A nanobody against a bacterial GST N-terminal domain

How can a binder grip a site that mixes exposed aromatic rings and small alanines with polar side chains and open backbone? Burying the greasy parts pays off only if the polar groups covered along with them still find hydrogen-bond partners. That was the problem posed by this bacterial GST N-terminal domain-containing protein.

Target sequence: MSSNSPKLALYYFDACPYCQRVLAQVAELKVEVELCNTFITQEHAAKLYRDTGRTTVPCLYIDNKPMHESKDIIKWLNANVEQLTKIS

Starting nanobody: QVQLVESGGGLVQTGGSLRLSCAASGRTSIYYDIGWFRQAPGKEREFVSSIIILIDKPFYANSVKGRFTISRDNAKNTVYLQMNSLKAEDTAVYYCAAGDPNDKIDEDGGNVDYWGQGTQVTVSS

Structure prediction before any mutation:
Amino acid sequence: MSSNSPKLALYYFDACPYCQRVLAQVAELKVEVELCNTFITQEHAAKLYRDTGRTTVPCLYIDNKPMHESKDIIKWLNANVEQLTKIS
Amino acid sequence: QVQLVESGGGLVQTGGSLRLSCAASGRTSIYYDIGWFRQAPGKEREFVSSIIILIDKPFYANSVKGRFTISRDNAKNTVYLQMNSLKAEDTAVYYCAAGDPNDKIDEDGGNVDYWGQGTQVTVSS
């Protein structure tokens, strides 16, 4: 399969309410997303800080480019769902 | 809910040292960034120091750099402010602050969710 689909990684931690909104939408759309927990793995928080100057979550990396704000992330996912890789 | 309990305030001579503690408790307290603010009589509350918990990154007001050190003990969910070379102008009520777990604590305190009751630090000559 040609990999024209963007590679997705979501930076989050479990107690974050905005992260839970994005996780719920990812589950609803059944989109394949790498999950990077910033509380469990300090390296994820460190990377987010290096790239963006803050540890703010949720942050969706789309082909290694960070996108903040749960509302914008959900809007992007909904708008692009047809071309995203699905898990089932 | 997050609760913050400060301790370690008191009377100290100019040039002396004091260590403040901020013990955080509550179900989600381990996620919050912690900071210190102070307020002297007749003055506005001002930023002293903060730490981004997830990466252990400290920040300091220019007036305290080199003299104060913020640190934390992960096992006790406690943040410390070590204050060395104290001056009369450090006299104030010191407040512990817990900030939105998503962001660095702003120097104006606008994104602080929880405040402690404060502890008095008095520096005498």

All structures and outcomes here were computed, and none was tested at the bench. Numbering runs sequentially along each chain, without an antibody scheme, and every edit is in the binder.

At the start, the binder's CDR1 lay against target Phe13, Ala15 and Phe39. CDR2 covered the target helix bearing Gln42, Ala45, Ala46 and Tyr49, while CDR3 reached target Phe13, Thr56 and Val57.

1. With p.Tyr31Lys, p.Lys57Arg and p.Asn102Ser, predicted binding was weaker than at the start. Binder Tyr31 had packed against target Phe13, Ala15 and Phe39, Lys57 against target Tyr49, and Asn102 had hydrogen-bonded to target Thr56 and Val57. The variant had no reliable placement, perhaps because lysine lacks a ring and serine has less reach.

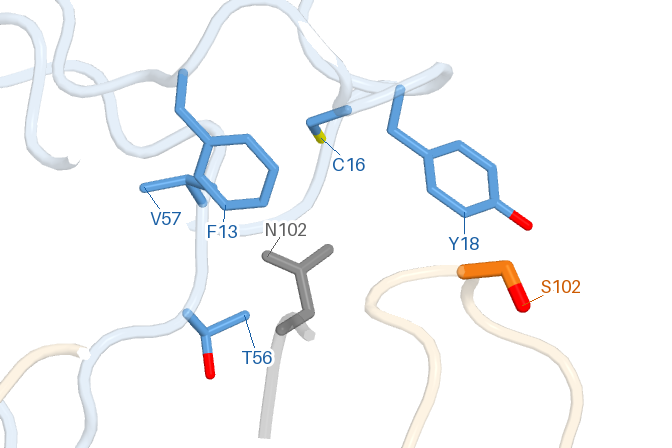
Binder p.Asn102Ser overlaid on the earlier pose near target Thr56 and Val57, with the old side chain gray, the new one orange and target residues blue. Dashes in these pictures mark polar contacts in a single prediction; some don't hold up in repeat predictions, and the text doesn't count them.

2. The edits p.Thr28Ser, p.Pro101Val and p.Lys104Glu made predicted binding much stronger, giving a new running best. Binder Pro101 had touched only target Phe13, whereas branched, greasy valine also reached Phe39. Glu104 gained packing against target Arg54, a plausible charge match, and position 28 made no lasting contact. Either new contact could have helped.

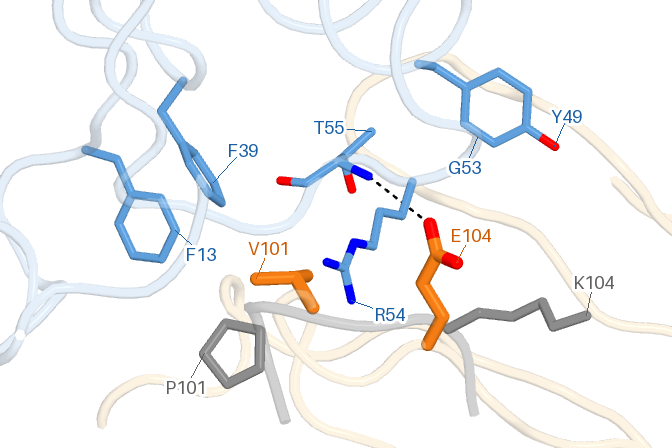
Binder p.Pro101Val and p.Lys104Glu with target Phe13, Phe39 and Arg54.

3. Together, p.Tyr31Ile and p.Lys57Asp were computed to be very unfavorable, and no dependable pose emerged. Isoleucine probably could not spread across target Phe13, Ala15 and Phe39 as a flat ring did, and aspartate lacked the long carbon chain lysine could lay against target Tyr49.

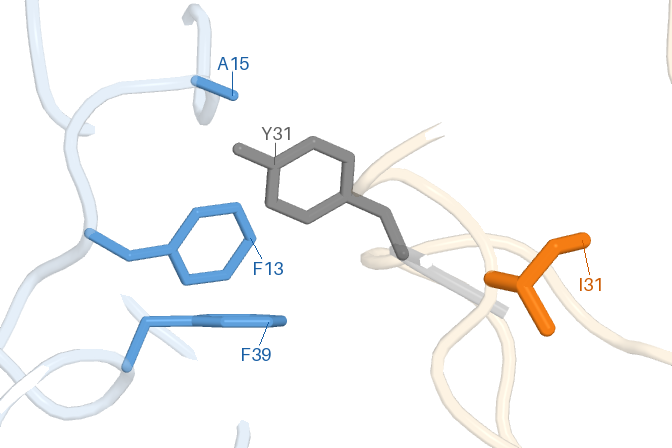
Binder p.Tyr31Ile overlaid on the earlier pose beside target Phe13, Ala15 and Phe39.

4. After p.Tyr31Ile, p.Phe59Ile and p.Asn102Glu, predicted binding was much weaker, with the placement uncertain. Binder Phe59 had only grazed target Tyr49, so the other edits were likelier causes. Glutamate, unlike asparagine, has no side-chain hydrogen-bond donor to offer the backbone of target Val57.

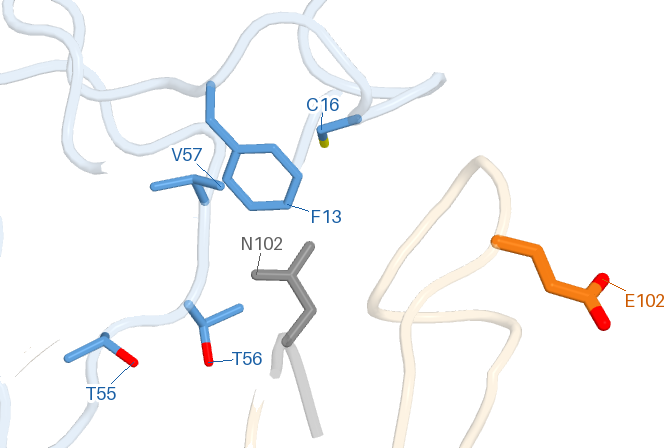
Binder p.Asn102Glu overlaid on the earlier pose near target Thr56 and Val57.

5. The pair p.Asp33Asn and p.Asp56Asn was computed to be favorable and became the running best. The contacts did not explain it: binder position 33 had no steady partner, position 56 lost a hydrogen bond to target Gln42, and Glu104 lost its packing on target Arg54. Removing two negative charges may have mattered more.

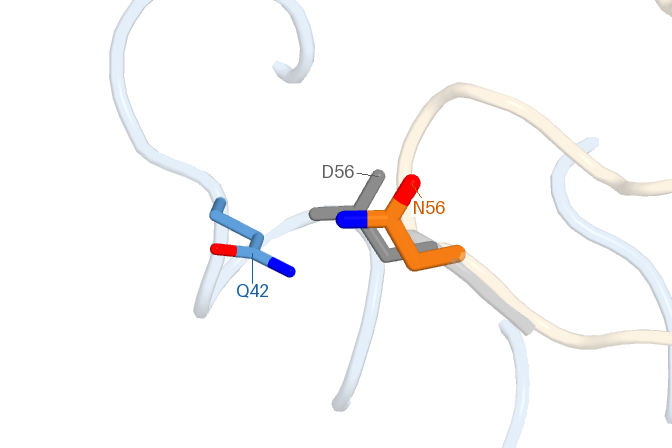
Binder p.Asp56Asn with target Gln42.

6. Combining p.Tyr31Glu, p.Ile55Met and p.Val101Pro left predicted binding far weaker and the pose unresolved. Binder Ile55 had nestled among target Ala45, Ala46, Tyr49 and Thr55, where methionine may have been too long. The other edits put a charge beside the target's phenylalanines and removed the valine that had touched both.

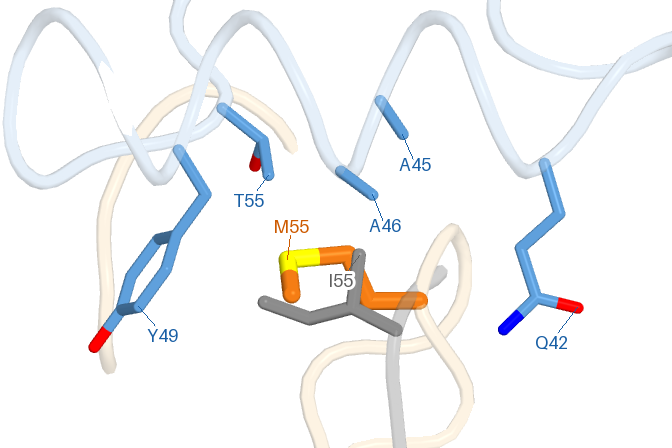
Binder p.Ile55Met among target Ala45, Ala46, Tyr49 and Thr55.

7. For p.Gly99Ser with p.Glu104Lys, predicted binding was weaker than for the running best. Binder Glu104 had brushed target Tyr49 and Gly53, lysine held no steady contact, and neither did either residue at 99. Such small changes explained little, though the charge reversal or lost glycine flexibility might have contributed.

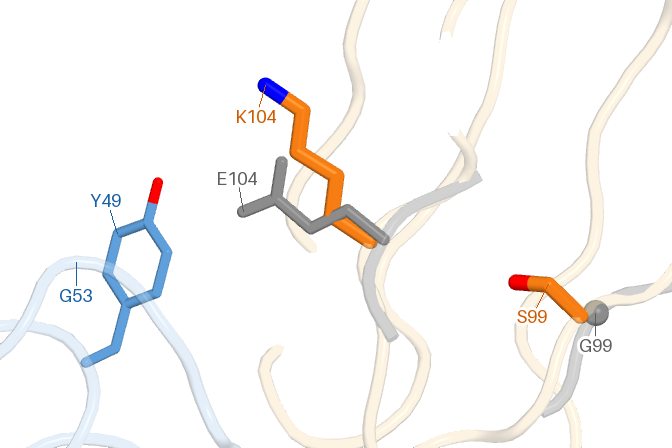
Binder p.Glu104Lys and p.Gly99Ser with target Tyr49 and Gly53.

8. The set p.Ile30Thr, p.Leu54Ser and p.Glu104Phe was computed to be strongly unfavorable, yielding no trustworthy pose. Binder positions 30 and 104 had been marginal, but Leu54 had packed against target Thr38, Phe39 and Ala45. Small, polar serine presumably left that surface uncovered.

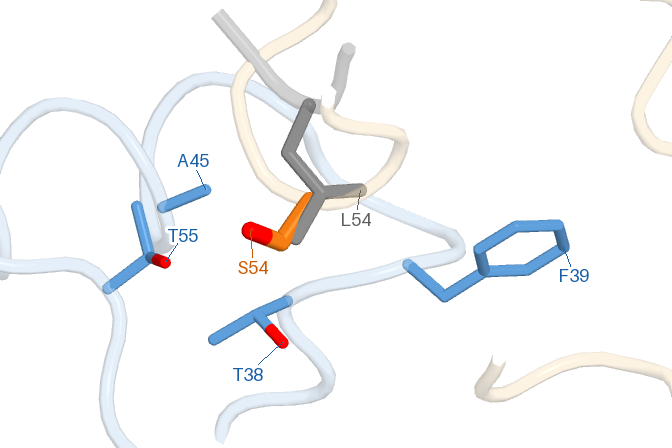
Binder p.Leu54Ser with target Thr38, Phe39, Ala45 and Thr55.

9. With p.Tyr31Trp, p.Ile55Ala and p.Glu104Asp, predicted binding became much weaker and the placement unreliable. Tryptophan kept an aromatic face for target Phe13 and Phe39 but may have been too bulky, while alanine probably left a gap beside target Tyr49. The effects could not be separated.

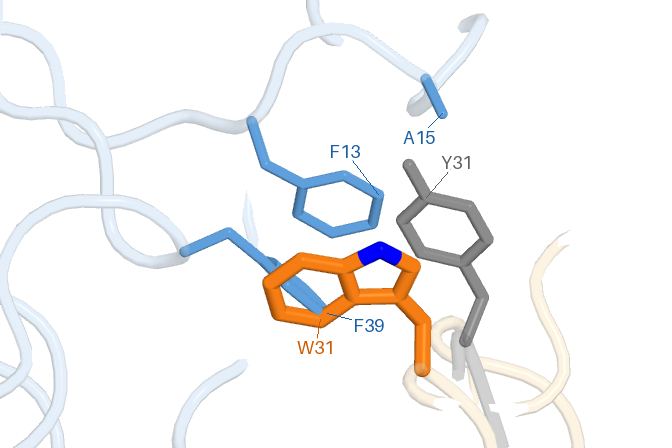
Binder p.Tyr31Trp overlaid on the earlier pose beside target Phe13, Ala15 and Phe39.

10. The edits p.Ile30Val and p.Ile55Phe were computed to be highly unfavorable. Yet binder Val30 still skimmed target Phe39, and Phe55 met the same target residues as isoleucine: Ala45, Ala46, Tyr49 and Thr55. The contacts gave no explanation, although a rigid ring may have fitted poorly against the helix.

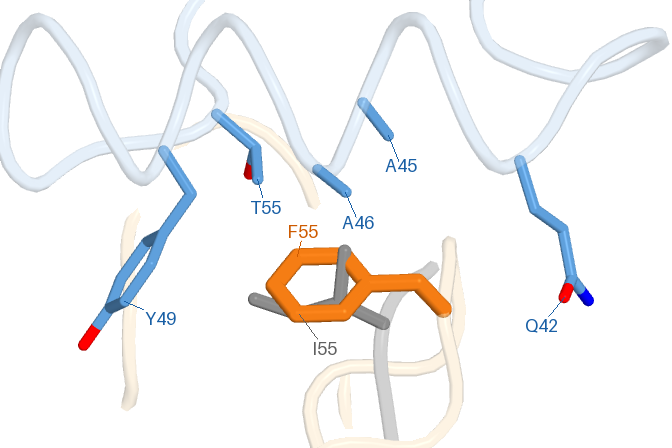
Binder p.Ile55Phe among target Ala45, Ala46, Tyr49 and Thr55.

11. Making p.Tyr31Met, p.Ile55Gly and p.Phe59Trp gave far weaker predicted binding and no settled pose. Methionine offered the target's phenylalanines grease without a ring, and glycine offered the helix no side chain. A larger ring at binder position 59, on the fringe of target Tyr49, evidently did not compensate.

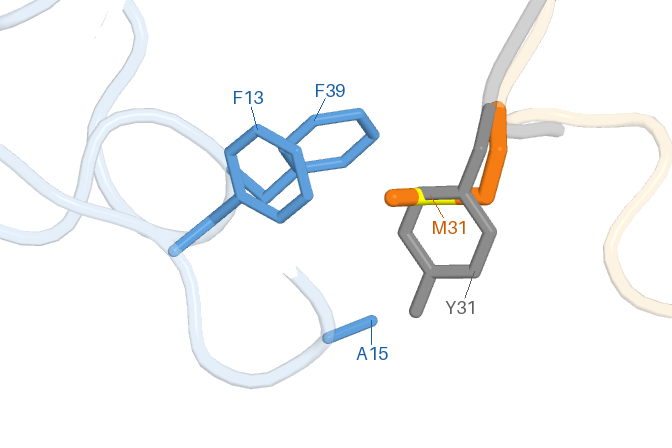
Binder p.Tyr31Met overlaid on the earlier pose beside target Phe13, Ala15 and Phe39.

12. The trio p.Tyr31Leu, p.Ile55Thr and p.Asn102Val was computed to be very unfavorable, with no convincing placement. Valine could not reproduce the side-chain hydrogen bond to target Val57, threonine brought a hydroxyl into the packing around target Ala45, and leucine removed the ring beside target Phe13. Any of these might have been responsible.

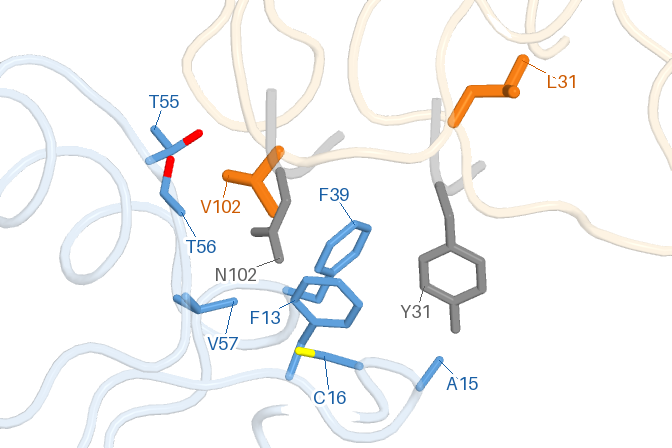
Binder p.Asn102Val and p.Tyr31Leu overlaid on the earlier pose near target Phe13, Phe39, Thr56 and Val57.

13. Under p.Ile55Val, p.Phe59Ala and p.Val101Tyr, predicted binding was much weaker, and the pose was indeterminate. Tyrosine may have crowded target Phe13 and Phe39, where binder Val101 had sat. The other edits trimmed side chains near target Tyr49, so the cause stayed ambiguous.

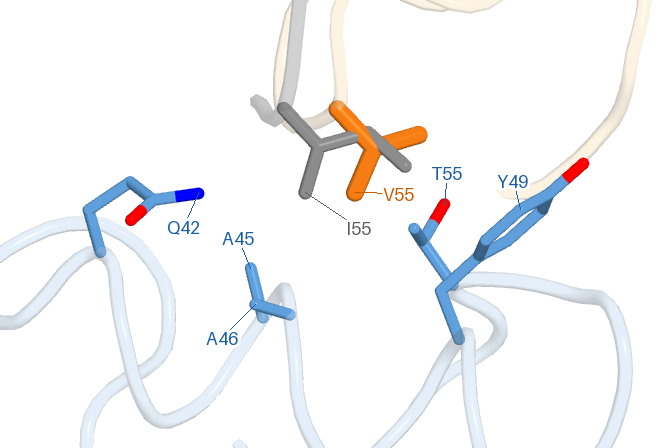
Binder p.Ile55Val with target Gln42, Ala45, Ala46, Tyr49 and Thr55.

14. With p.Ile55Val, p.Asp106Lys and p.Glu107Pro, predicted binding was stronger, and this became the running best. Binder Val55 kept target Ala45, Tyr49 and Thr55 but released Ala46, and binder Ile52 left target Tyr49. Binder Leu54 gained packing on target Thr55 and a backbone hydrogen bond to target Gln42, suggesting that the smaller neighbor let CDR2 resettle. Positions 106 and 107 made no steady contact, but their charge or loop shape could have contributed.

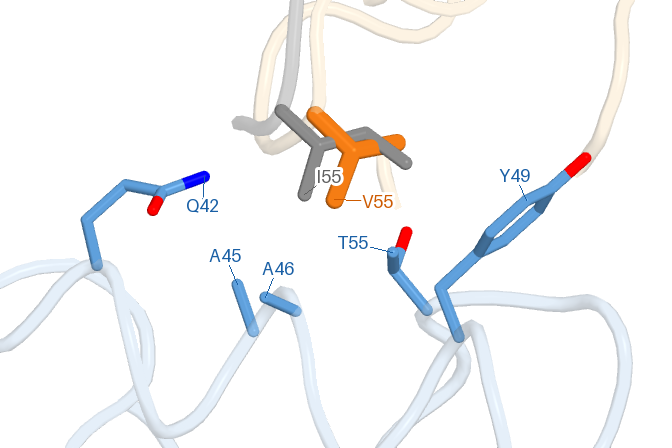
Binder p.Ile55Val beside target Gln42, Ala45, Ala46, Tyr49 and Thr55.

15. The pair p.Lys57Leu and p.Glu104Arg was computed to be unfavorable. Binder Leu57 still packed on target Tyr49, and Arg104 hydrogen-bonded to target Tyr49 and the backbone of Gly53, which glutamate had only brushed. The added bonds did not explain the result; exposed ones often gain little over bonds to water.

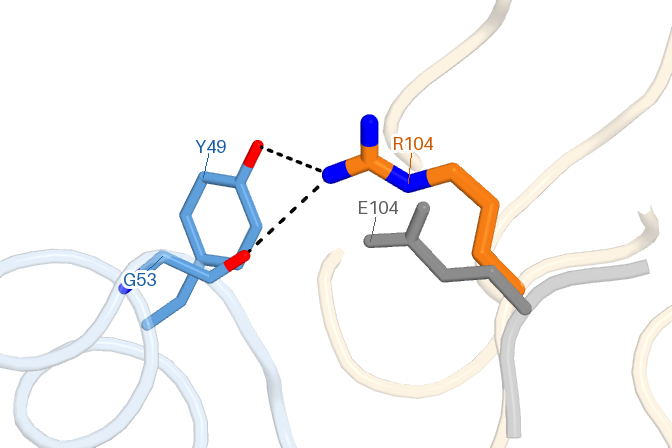
Binder p.Glu104Arg with target Tyr49 and Gly53.

16. Following p.Ile30Leu, p.Val55Ile and p.Lys57Leu, predicted binding was weaker. Binder positions 30 and 57 kept their contacts with target Phe39 and Tyr49, respectively. Isoleucine regained target Ala46, but binder Leu54 lost target Thr55, consistent with the extra methyl group displacing its neighbor. Leu57, shared with the previous trial, was also a suspect.

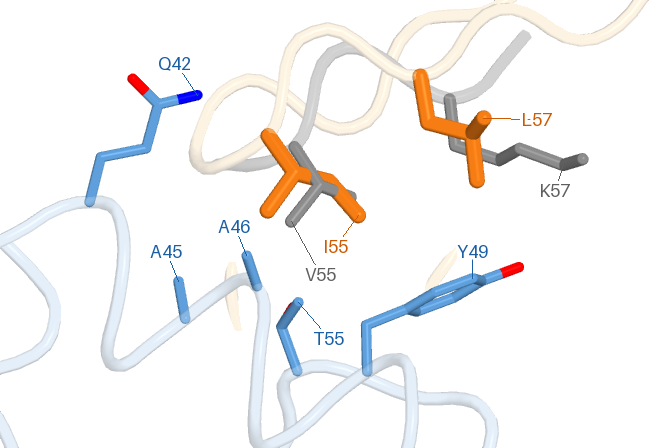
Binder p.Val55Ile and p.Lys57Leu with target Ala45, Ala46, Tyr49 and Thr55.

17. The edits p.Tyr31Trp, p.Leu54Tyr and p.Val55Met were computed to be strongly unfavorable, leaving the placement in doubt. All three enlarged packed side chains. Binder Leu54 had fitted among target Thr38, Phe39 and Thr55, with Val55 alongside, so crowding was a plausible cause.

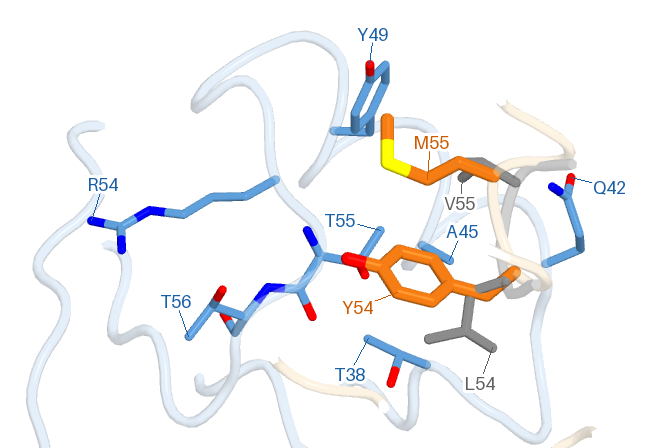
Binder p.Leu54Tyr and p.Val55Met overlaid on the earlier pose near target Thr38, Gln42, Tyr49 and Thr55.

18. With p.Tyr31Pro, p.Val55Glu and p.Asn102Ala, predicted binding was far weaker, and no credible pose remained. Proline removed the aromatic face beside target Phe13, glutamate put a charge against target Ala45 and Tyr49, and alanine lacked the amide that had bonded to target Val57. All three loops probably suffered.

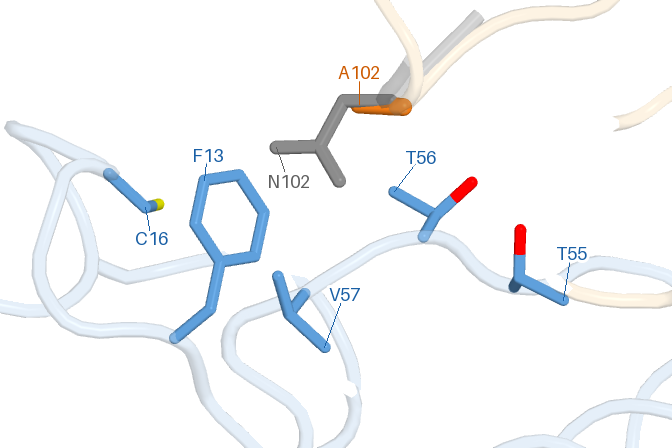
Binder p.Asn102Ala overlaid on the earlier pose near target Thr56 and Val57.

The best design overall came from trial 14 and carried the edits of trials 2, 5 and 14. Its interface was modelled with confidence, and its predicted binding was much stronger than at the start.

Final nanobody: QVQLVESGGGLVQTGGSLRLSCAASGRSSIYYNIGWFRQAPGKEREFVSSIIILVNKPFYANSVKGRFTISRDNAKNTVYLQMNSLKAEDTAVYYCAAGDVNDEIKPDGGNVDYWGQGTQVTVSS

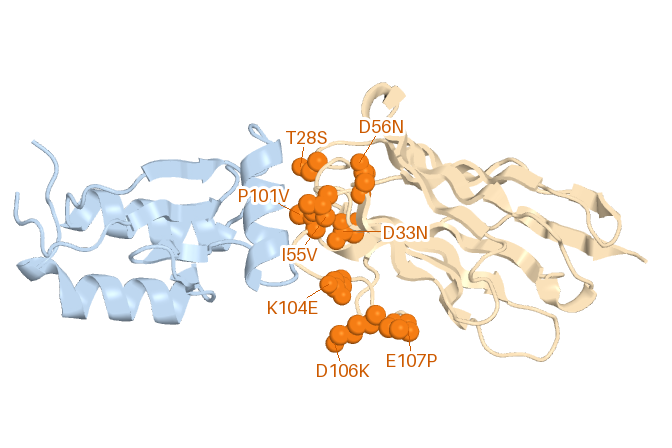
The whole final complex, with the target pale blue, the binder pale orange and side chains differing from the start as orange spheres.

So what did this target want? The predictions favored hydrophobic cover for target Phe13 and Phe39, supplied by binder Tyr31 and Val101, with Ile53 also touching Phe39. Around target Thr38, Ala45, Tyr49 and Thr55, they favored compact aliphatic side chains, Leu54 and Val55, with Lys57 lying against Tyr49. The polar anchors were binder Asn102, bonded to target Thr56 and Val57, and the Leu54 backbone, bonded to target Gln42.

The predictions argued against replacing Tyr31 or Asn102, and against bulky, tiny or polar side chains at 54 and 55. They also leaned toward glutamate over a positive charge at 104, and toward fewer acidic residues elsewhere in the loops. No edit was tried alone, and every Asn102 edit came with a Tyr31 edit, so these preferences remained inferences.